Engineer: The target is a UspA domain protein from Actinomycetes.

Target sequence: MAAKRIVVGVDGSEESKRALRWAARQAQLVGAELELITAWDIPVTFGVPVYADDVDLADAARQVLQETVAEVLGERPAVPVRPTVVQGQPARALVEASKDAELLVVGSRGRGGIVGALLGSTSDYCIRHAKCPIVVLHGDRDA

Starting binder: HIDNYDEQILIKREGNIDIGAYLIGKDLIIIAYDIKTKKEMPLEKVTEEKLRVKKIIYYVNNFEKYAKIFLEYLKELEQ

Co-folded model of the target and the binder:
Amino acid sequence: MAAKRIVVGVDGSEESKRALRWAARQAQLVGAELELITAWDIPVTFGVPVYADDVDLADAARQVLQETVAEVLGERPAVPVRPTVVQGQPARALVEASKDAELLVVGSRGRGGIVGALLGSTSDYCIRHAKCPIVVLHGDRDA
Amino acid sequence: HIDNYDEQILIKREGNIDIGAYLIGKDLIIIAYDIKTKKEMPLEKVTEEKLRVKKIIYYVNNFEKYAKIFLEYLKELEQ
């Protein structure tokens, strides 16, 4: 009865939506639940926060996550979905979540293909530091 | 080299060696790839979708074994 957990990084990009779609299919096939992680942080320049207004950055991140779930998985996802919003760098948040996960799934943007390719900063950090097996997805988007 | 695929996946990277896969239809073709020489070696063709996660975990956990096999293969190509 122990539920397997697949963690996927979501930032609203097309590559993250591809990663989410793939992860959801795999979760369905193996009987896993799906944890979606979106990260936010306060921008800083010269050691001073450049964003000090009353804008709720966490709520904005939650909105992106909710919209992405509806777009990619619909109103009734076929697997249990746990949306999680975390303050901090996306890559570190994903690595932390990977400690208790069966699989971490992230998307990456790049030319040609992802095997042998230079990875984006989030993907590169995750492939190096994940505490569970990782899948980095790349489709032929710029074709 | 495989050029016609639906998705490409990176599973593990250590040093100059990648283990990754190509998704073609329902088949996952797992490969080893050398970043410097751009040479690759197929490791396995996984034809059942429900086994993909199990196979990905297997190759992550056995990376050193297959990296060694692949490096020996590359040395044989160089004579």

Analyst: Every structure and binding outcome here is computed, and none has been measured experimentally.

Engineer: The first variant is Tyr5→Lys/Leu10→Arg/Ile35→Lys/Lys50→Gly. The binder's Leu10, on its first strand, rests against the target's Ile114, Leu119 and Ile127 and pairs backbones with Val136. The others only graze the target. Is this stickier?

Analyst: No, far less sticky in prediction, with no reliable placement. Arginine in that greasy pocket is a plausible cause, though it isn't tested alone.

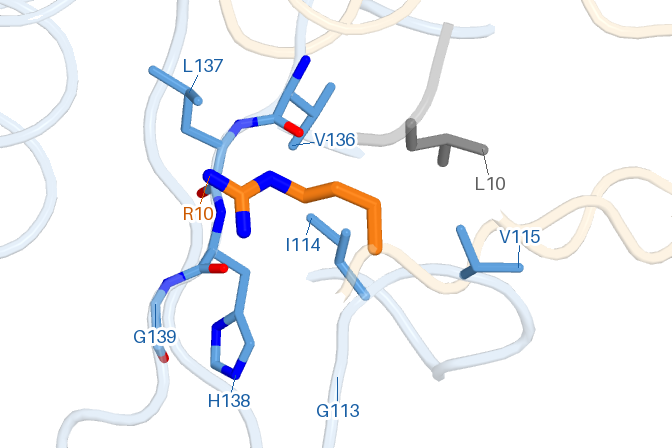
Leu10→Arg overlaid on the earlier pose near the target's Ile114 and Val136, with old side chains gray, new ones orange and target residues blue. Throughout, dashed lines are the polar contacts of just the one model drawn; the description keeps to bonds found in a majority of the models.

Engineer: What would you anticipate from Leu10→Met/Leu23→Phe/Ile56→Arg? Besides pocket residue Leu10, that changes Leu23, which brushes the target's Trp22, and helix residue Ile56, which meets its Val135.

Analyst: A steep predicted decline, without a dependable pose. Arginine may sit badly against nonpolar Val135.

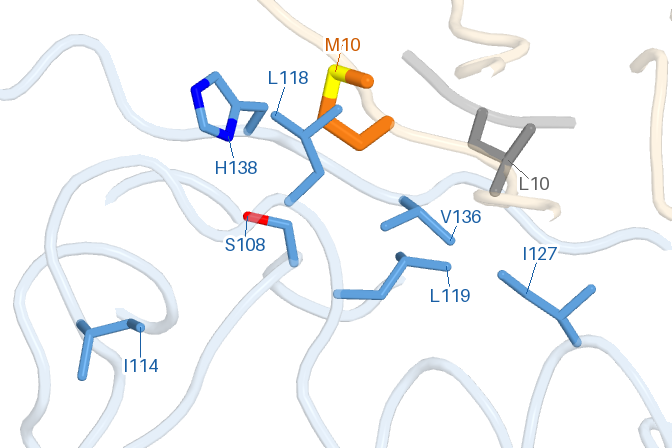
Leu10→Met among the target's Ile114, Leu119 and Ile127.

Engineer: Can Glu7→His/Ile11→Leu out-bind the starting design? Glu7 forms a salt bridge with the target's Arg18 and touches Leu137, while Ile11 skims its Ile127 and Ile134.

Analyst: Yes, by a wide computed margin, making it the best design so far. His7 lies along the target's Arg18, Leu137, Gly139 and Ala143 and hydrogen-bonds to the backbone of His138 and Arg141. Leu11 reaches the target's Val135, and the binder's Asp6 bridges to Arg141, although its Ile9 leaves Trp22. Either swap could explain the gain.

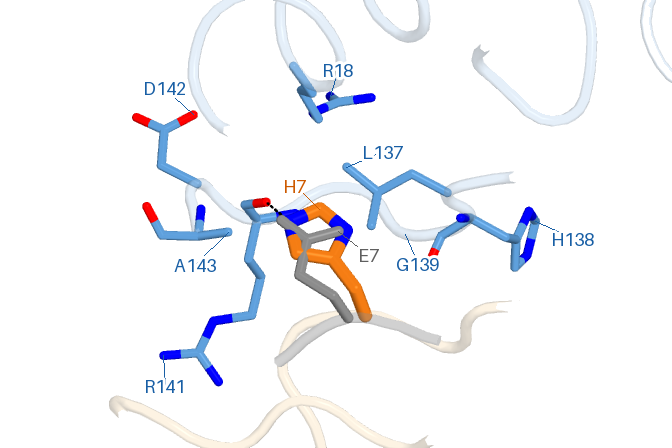
Glu7→His beside the target's Arg18, His138 and Arg141.

Engineer: From there, does His7→Asn/Leu10→Ile/Glu49→Gln make it stickier? His7 has those new contacts, Leu10 pairs with the target's Val136, and helix residue Glu49 bridges to its Arg25 and touches Leu29.

Analyst: No, the prediction is much weaker and the placement uncertain. Losing histidine's ring and glutamate's charge could both matter.

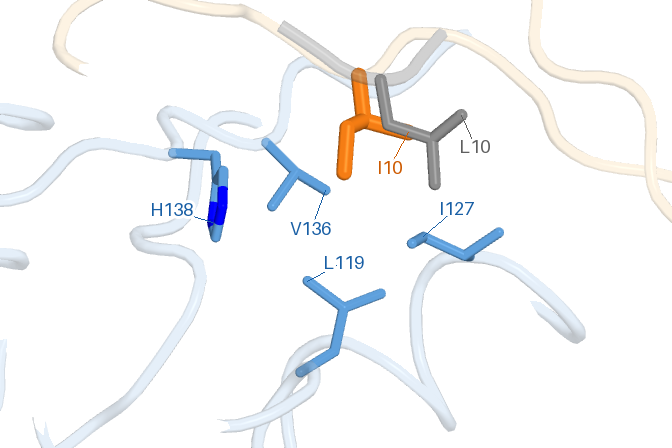
Leu10→Ile near the target's Leu119, Ile127 and Val136.

Engineer: And your expectation for Tyr5→Glu/Glu49→Gly/Val53→Ala/Ile57→Phe? Tyr5 grazes the target's Arg141. Along the binder's helix, Glu49 holds the target's Arg25, Val53 meets Gln26 and Val30, and Ile57 meets Glu102 and Pro133.

Analyst: A large predicted drop, with no trustworthy pose. Glycine and alanine presumably strip contact from the helix, and glycine may also loosen it.

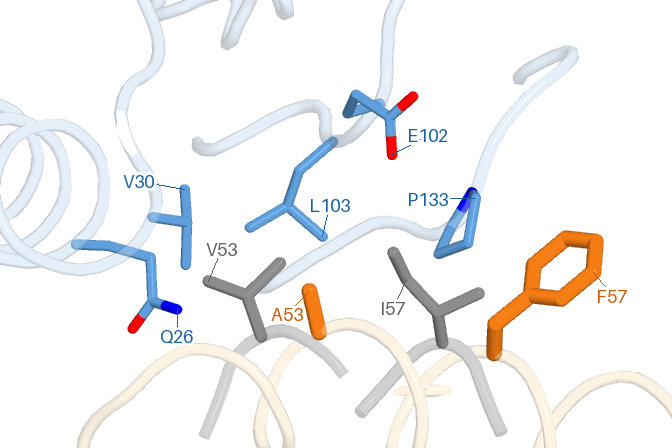
Val53→Ala and Ile57→Phe facing the target's Gln26, Val30 and Pro133.

Engineer: Can Asp6→Phe/Lys50→Arg/Val53→Ala/Ile56→Gln beat the best design so far? Asp6 bridges to the target's Arg141, Lys50 skims Leu29 and Val30, Val53 contacts Gln26 and Val30, and Ile56 covers Trp22 and Val135.

Analyst: No, it is predicted to fall far short and isn't reliably placed. Giving up a charge pair and nonpolar helix surface together may be too costly.

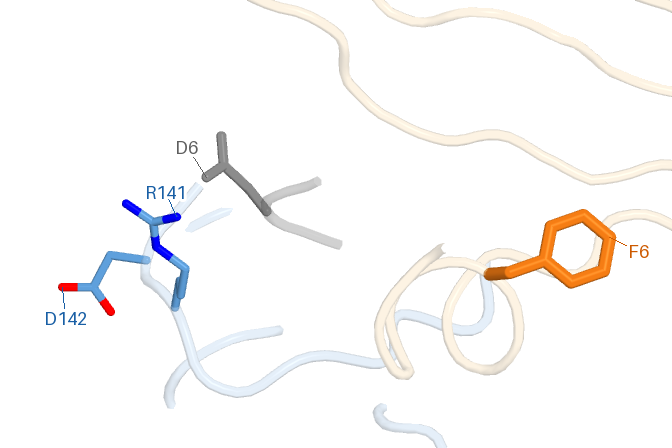
Asp6→Phe overlaid on the earlier pose by the target's Arg141 and Asp142.

Engineer: Is His7→Glu/Gln8→Glu/Leu23→Ile/Arg52→His stickier? His7 lies along the target's Arg18 and Leu137, Gln8 pairs backbones with His138, Leu23 brushes Trp22, and Arg52 leans on Gln26.

Analyst: Yes, stickier as modelled, and it becomes the best design so far. Glu7 restores the bridge to the target's Arg18, Glu8 adds contact with Gly113 and a hydrogen bond to Ile114's backbone, and Ile23 settles against Trp22. His52 only skims Gln26, and the binder's Asp6 loses its bridge. Better hold on the target's Ile114 loop may help. Since His7 is dispensable here, the retained Leu11 may have driven the earlier gain.

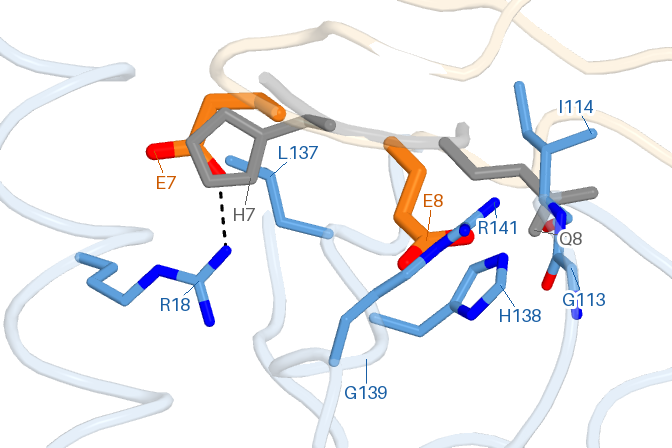
Gln8→Glu and His7→Glu near the target's Arg18, Ile114 and His138.

Engineer: What would you anticipate from adding His1→Ser/Ile19→Leu/Asn61→Tyr? His1 and Ile19 make no lasting target contact, and Asn61, on the helix, grazes the target's Pro133.

Analyst: A predicted improvement, so these swaps carry forward too. Tyr61 rests on Pro133, while Ser1 and Leu19 stay clear and the binder's Val53 leaves the target's Val30. Aromatic rings stack well on proline, a likely though unisolated explanation.

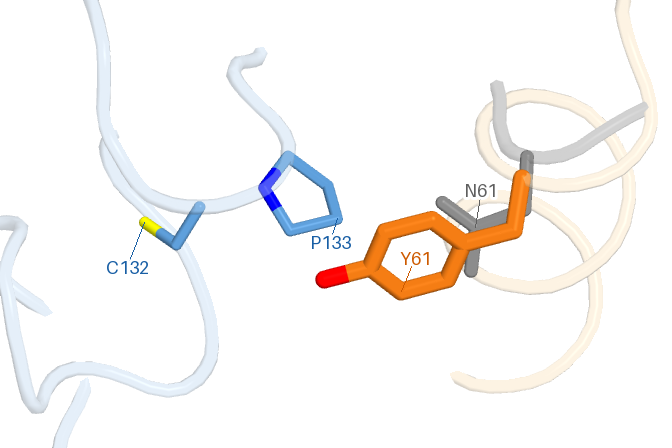
Asn61→Tyr beside the target's Cys132 and Pro133.

Engineer: Can Lys50→Arg/Val60→Met outdo that? Lys50 now lies against the target's Leu29, and Val60 against its Pro133.

Analyst: No, it trails badly in prediction. Met60 reaches the target's Ile134 as well, but Arg50 only brushes Leu29. Despite new contacts elsewhere on the target's Ile114 loop, the binder's Glu8 and Arg13 lose their hydrogen bonds to the backbone of Val115 and Ala117. Those bonds may matter more than the added packing.

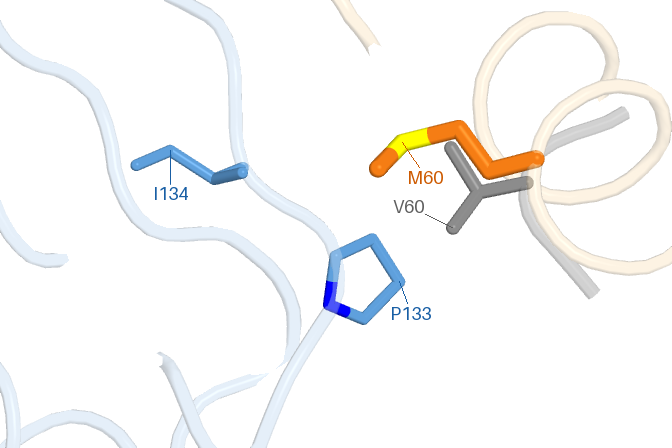
Val60→Met by the target's Pro133 and Ile134.

Engineer: Does Glu7→Lys/His52→Ala make it stickier? Glu7 bridges to the target's Arg18 and touches Leu137, and His52 skims Gln26.

Analyst: No, it is predicted to be about equally sticky, and isn't kept. Lys7 loses the bridge but lies against the target's Leu137 and Gly139, while Ala52 still skims Gln26. That bridge appears optional.

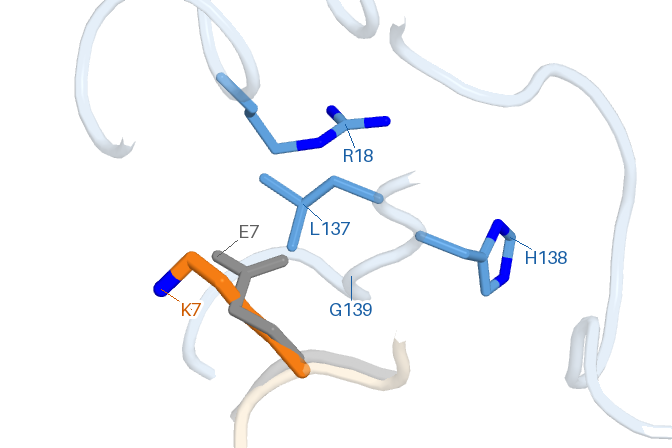
Glu7→Lys near the target's Arg18, Leu137 and Gly139.

Engineer: What about Asp18→Tyr/Ile31→Trp? Asp18, on the second strand, hydrogen-bonds to the backbone of the target's Gly116, and Ile31, on the third, grazes Val115.

Analyst: A sharp computed decline, with a shifted pose. Tyr18 trades its bond for contact with the target's Ile114, and Trp31 finds no steady partner. The binder's Glu8 and Arg13 again lose Val115 and Ala117, suggesting this loop needs polar partners more than bulk.

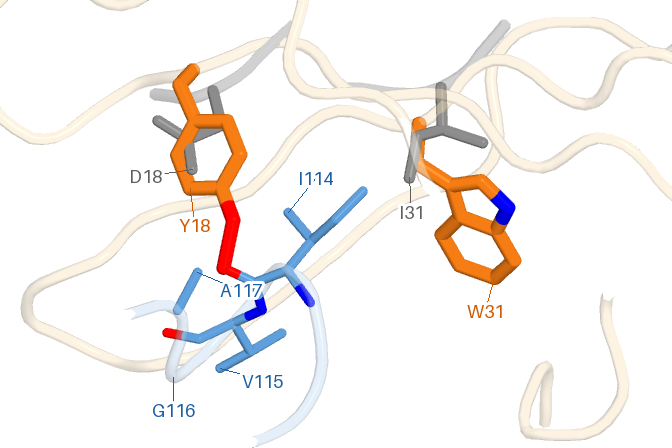
Asp18→Tyr and Ile31→Trp along the target's Ile114 to Ala117.

Engineer: Can Leu10→Met/Val60→Tyr come out ahead? Leu10 fills the target's Ile114, Leu119 and Ile127 pocket, and Val60 touches Pro133.

Analyst: No, predicted binding falls short. Met10 keeps its backbone pairing but touches only Ile127 in the pocket, while Tyr60 adds the target's Cys132. The bonds to Val115 and Ala117 vanish, as they did with Met60, so bulk at this position may disturb the fit.

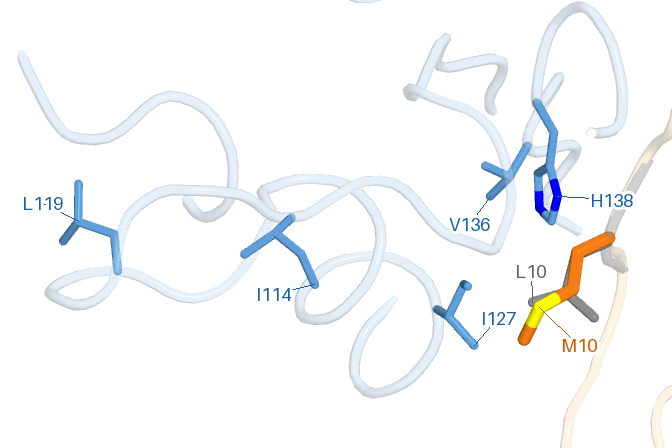
Leu10→Met beside the target's Ile114, Leu119 and Ile127.

Engineer: Is Arg13→Lys/Ile35→Thr/Glu49→Leu/Val53→Arg stickier? Arg13 bonds to the target's Ala117, Ile35 brushes Gly116, Glu49 bridges to Arg25, and Val53 meets Gln26 and Leu103.

Analyst: No, far less so in prediction, with no dependable placement. Leucine cannot form the salt bridge, and lysine may not reproduce arginine's hydrogen bond.

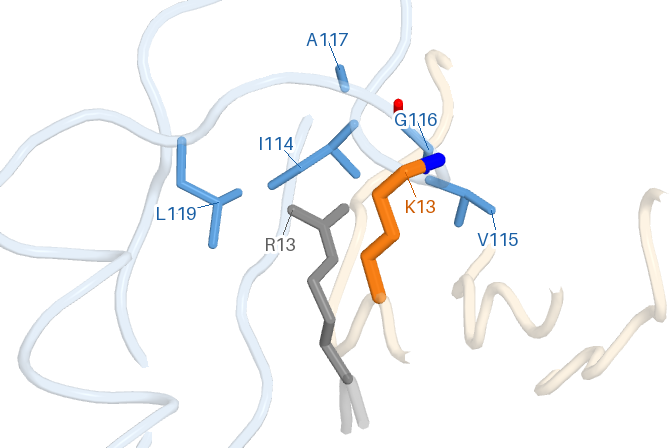
Arg13→Lys overlaid on the earlier pose near the target's Gly116 and Ala117.

Engineer: What would you expect from Glu8→Phe/Ile9→Trp/Lys12→Arg/Glu49→Gln? Glu8 bonds to the backbone of the target's Ile114 and Val115, Ile9 touches Val135, Lys12 grazes Ile127, and Glu49 bridges to Arg25.

Analyst: A large predicted loss. Trp9 spreads across the target's Trp22, Val135 and Leu137, and Arg12 still grazes Ile127. But Phe8 leaves the loop for His138 and Arg141, and Gln49 keeps only a hydrogen bond to Arg25. The binder's Arg13 and Ile23 also release Ala117 and Trp22. Extra surface apparently cannot replace these anchors.

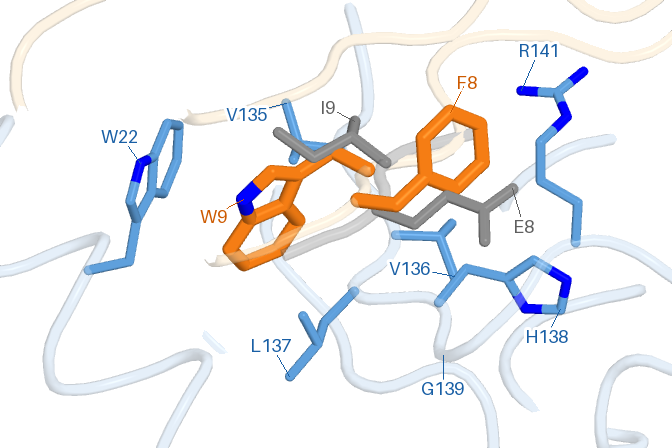
Glu8→Phe and Ile9→Trp near the target's Trp22, Val135 and His138.

Engineer: Can Tyr5→Met/Leu10→Met/Asp18→Tyr out-bind the best design so far? Tyr5 skims the target's Gly113, Leu10 fills the pocket, and Asp18 bonds to Gly116.

Analyst: No, it is computed to bind less well. Met5 reaches the target's Arg141, and Met10 keeps leucine's contacts this time. Tyr18 touches Ile114, but the bonds to Val115, Gly116 and Ala117 are gone. That repeats the earlier Tyr18 pattern, making it the likelier cause.

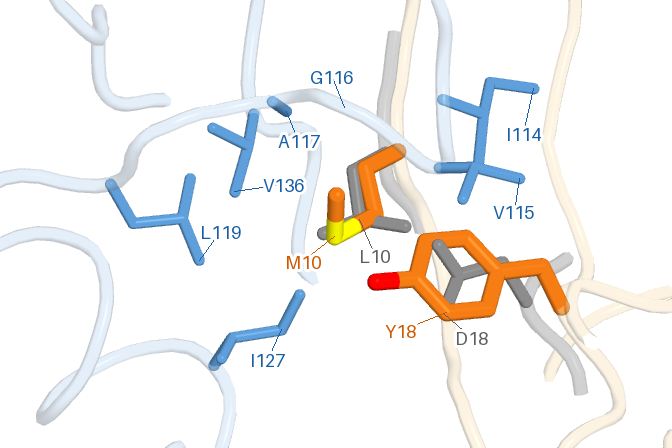
Leu10→Met and Asp18→Tyr by the target's Ile114, Gly116 and Leu119.

Engineer: Does Glu7→Lys/Glu8→Lys make it stickier? Glu7 bridges to the target's Arg18, and Glu8 holds its Ile114 and Val115.

Analyst: No, much less sticky as modelled, and not reliably placed. Lys7 was tolerated before, which points to Lys8 or the combined charge reversal. Lysine's side chain cannot accept hydrogen bonds from backbone amides.

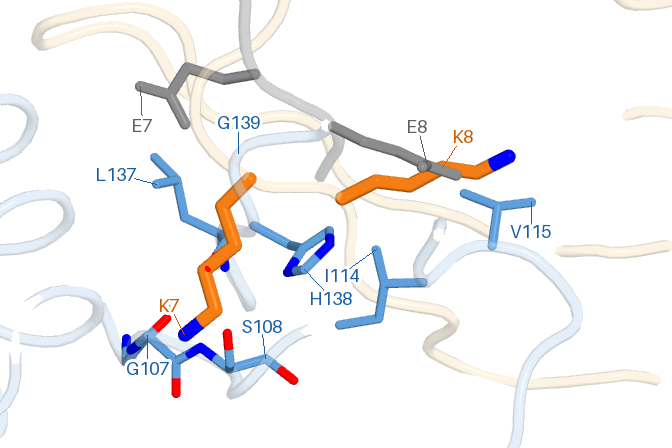
Glu8→Lys and Glu7→Lys overlaid on the earlier pose near the target's Ile114, Val115 and Leu137.

Engineer: And your forecast for Lys12→Gly/Ile23→Leu/Glu49→Lys? Lys12 brushes the target's Ile127, Ile23 rests on Trp22, and Glu49 bridges to Arg25.

Analyst: A steep predicted decline, without a credible pose. Lys49 would probably repel Arg25, and glycine may weaken the binder's strand.

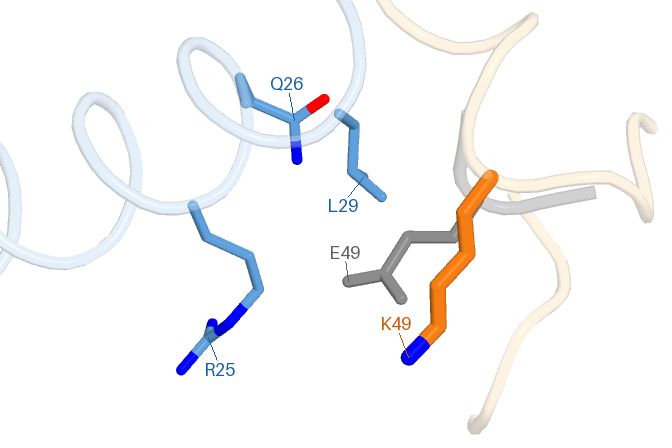
Glu49→Lys facing the target's Arg25, Gln26 and Leu29.

Engineer: Which design is best overall?

Analyst: The one that gained Tyr61. Its predicted binding is far better than the start's, with a confidently modelled interface.

Final binder: SIDNYDEEILLKREGNIDLGAYIIGKDLIIIAYDIKTKKEMPLEKVTEEKLHVKKIIYYVYNFEKYAKIFLEYLKELEQ

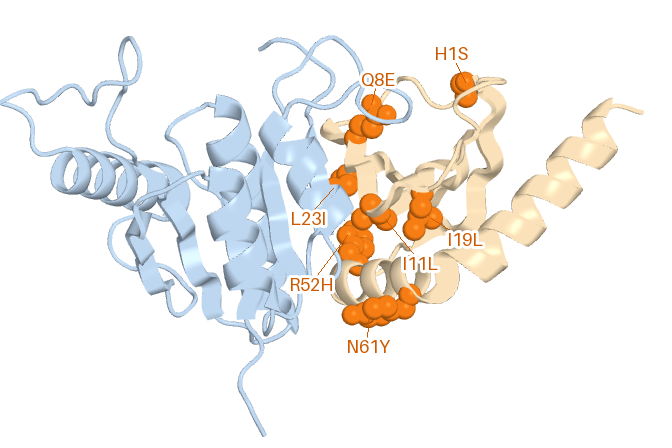
The final complex, with the target pale blue, the binder pale orange and side chains that differ from the start as orange spheres.

Engineer: So what does this target want?

Analyst: The predictions favor a binder strand that pairs with the target's Val136 and His138, with Leu10 in the nonpolar pocket and Leu11 against Val135. They favor the binder's Glu8, Arg13 and Asp18 as hydrogen-bonding partners for the target's Ile114 to Ala117 backbone. Elsewhere they favor acidic Glu49 opposite the target's Arg25, nonpolar Ile23 and Ile56 on its Trp22, Val53 by its Leu103, and Ile57, compact Val60 and aromatic Tyr61 around its Pro133.

Binder positions 7 and 52 look tolerant. The predictions discourage aromatics at 8 or 18, bulk at 60, positive charge at 8, 10 or 56, and losing the acid at 49, though each of these is inferred from swaps made in combination.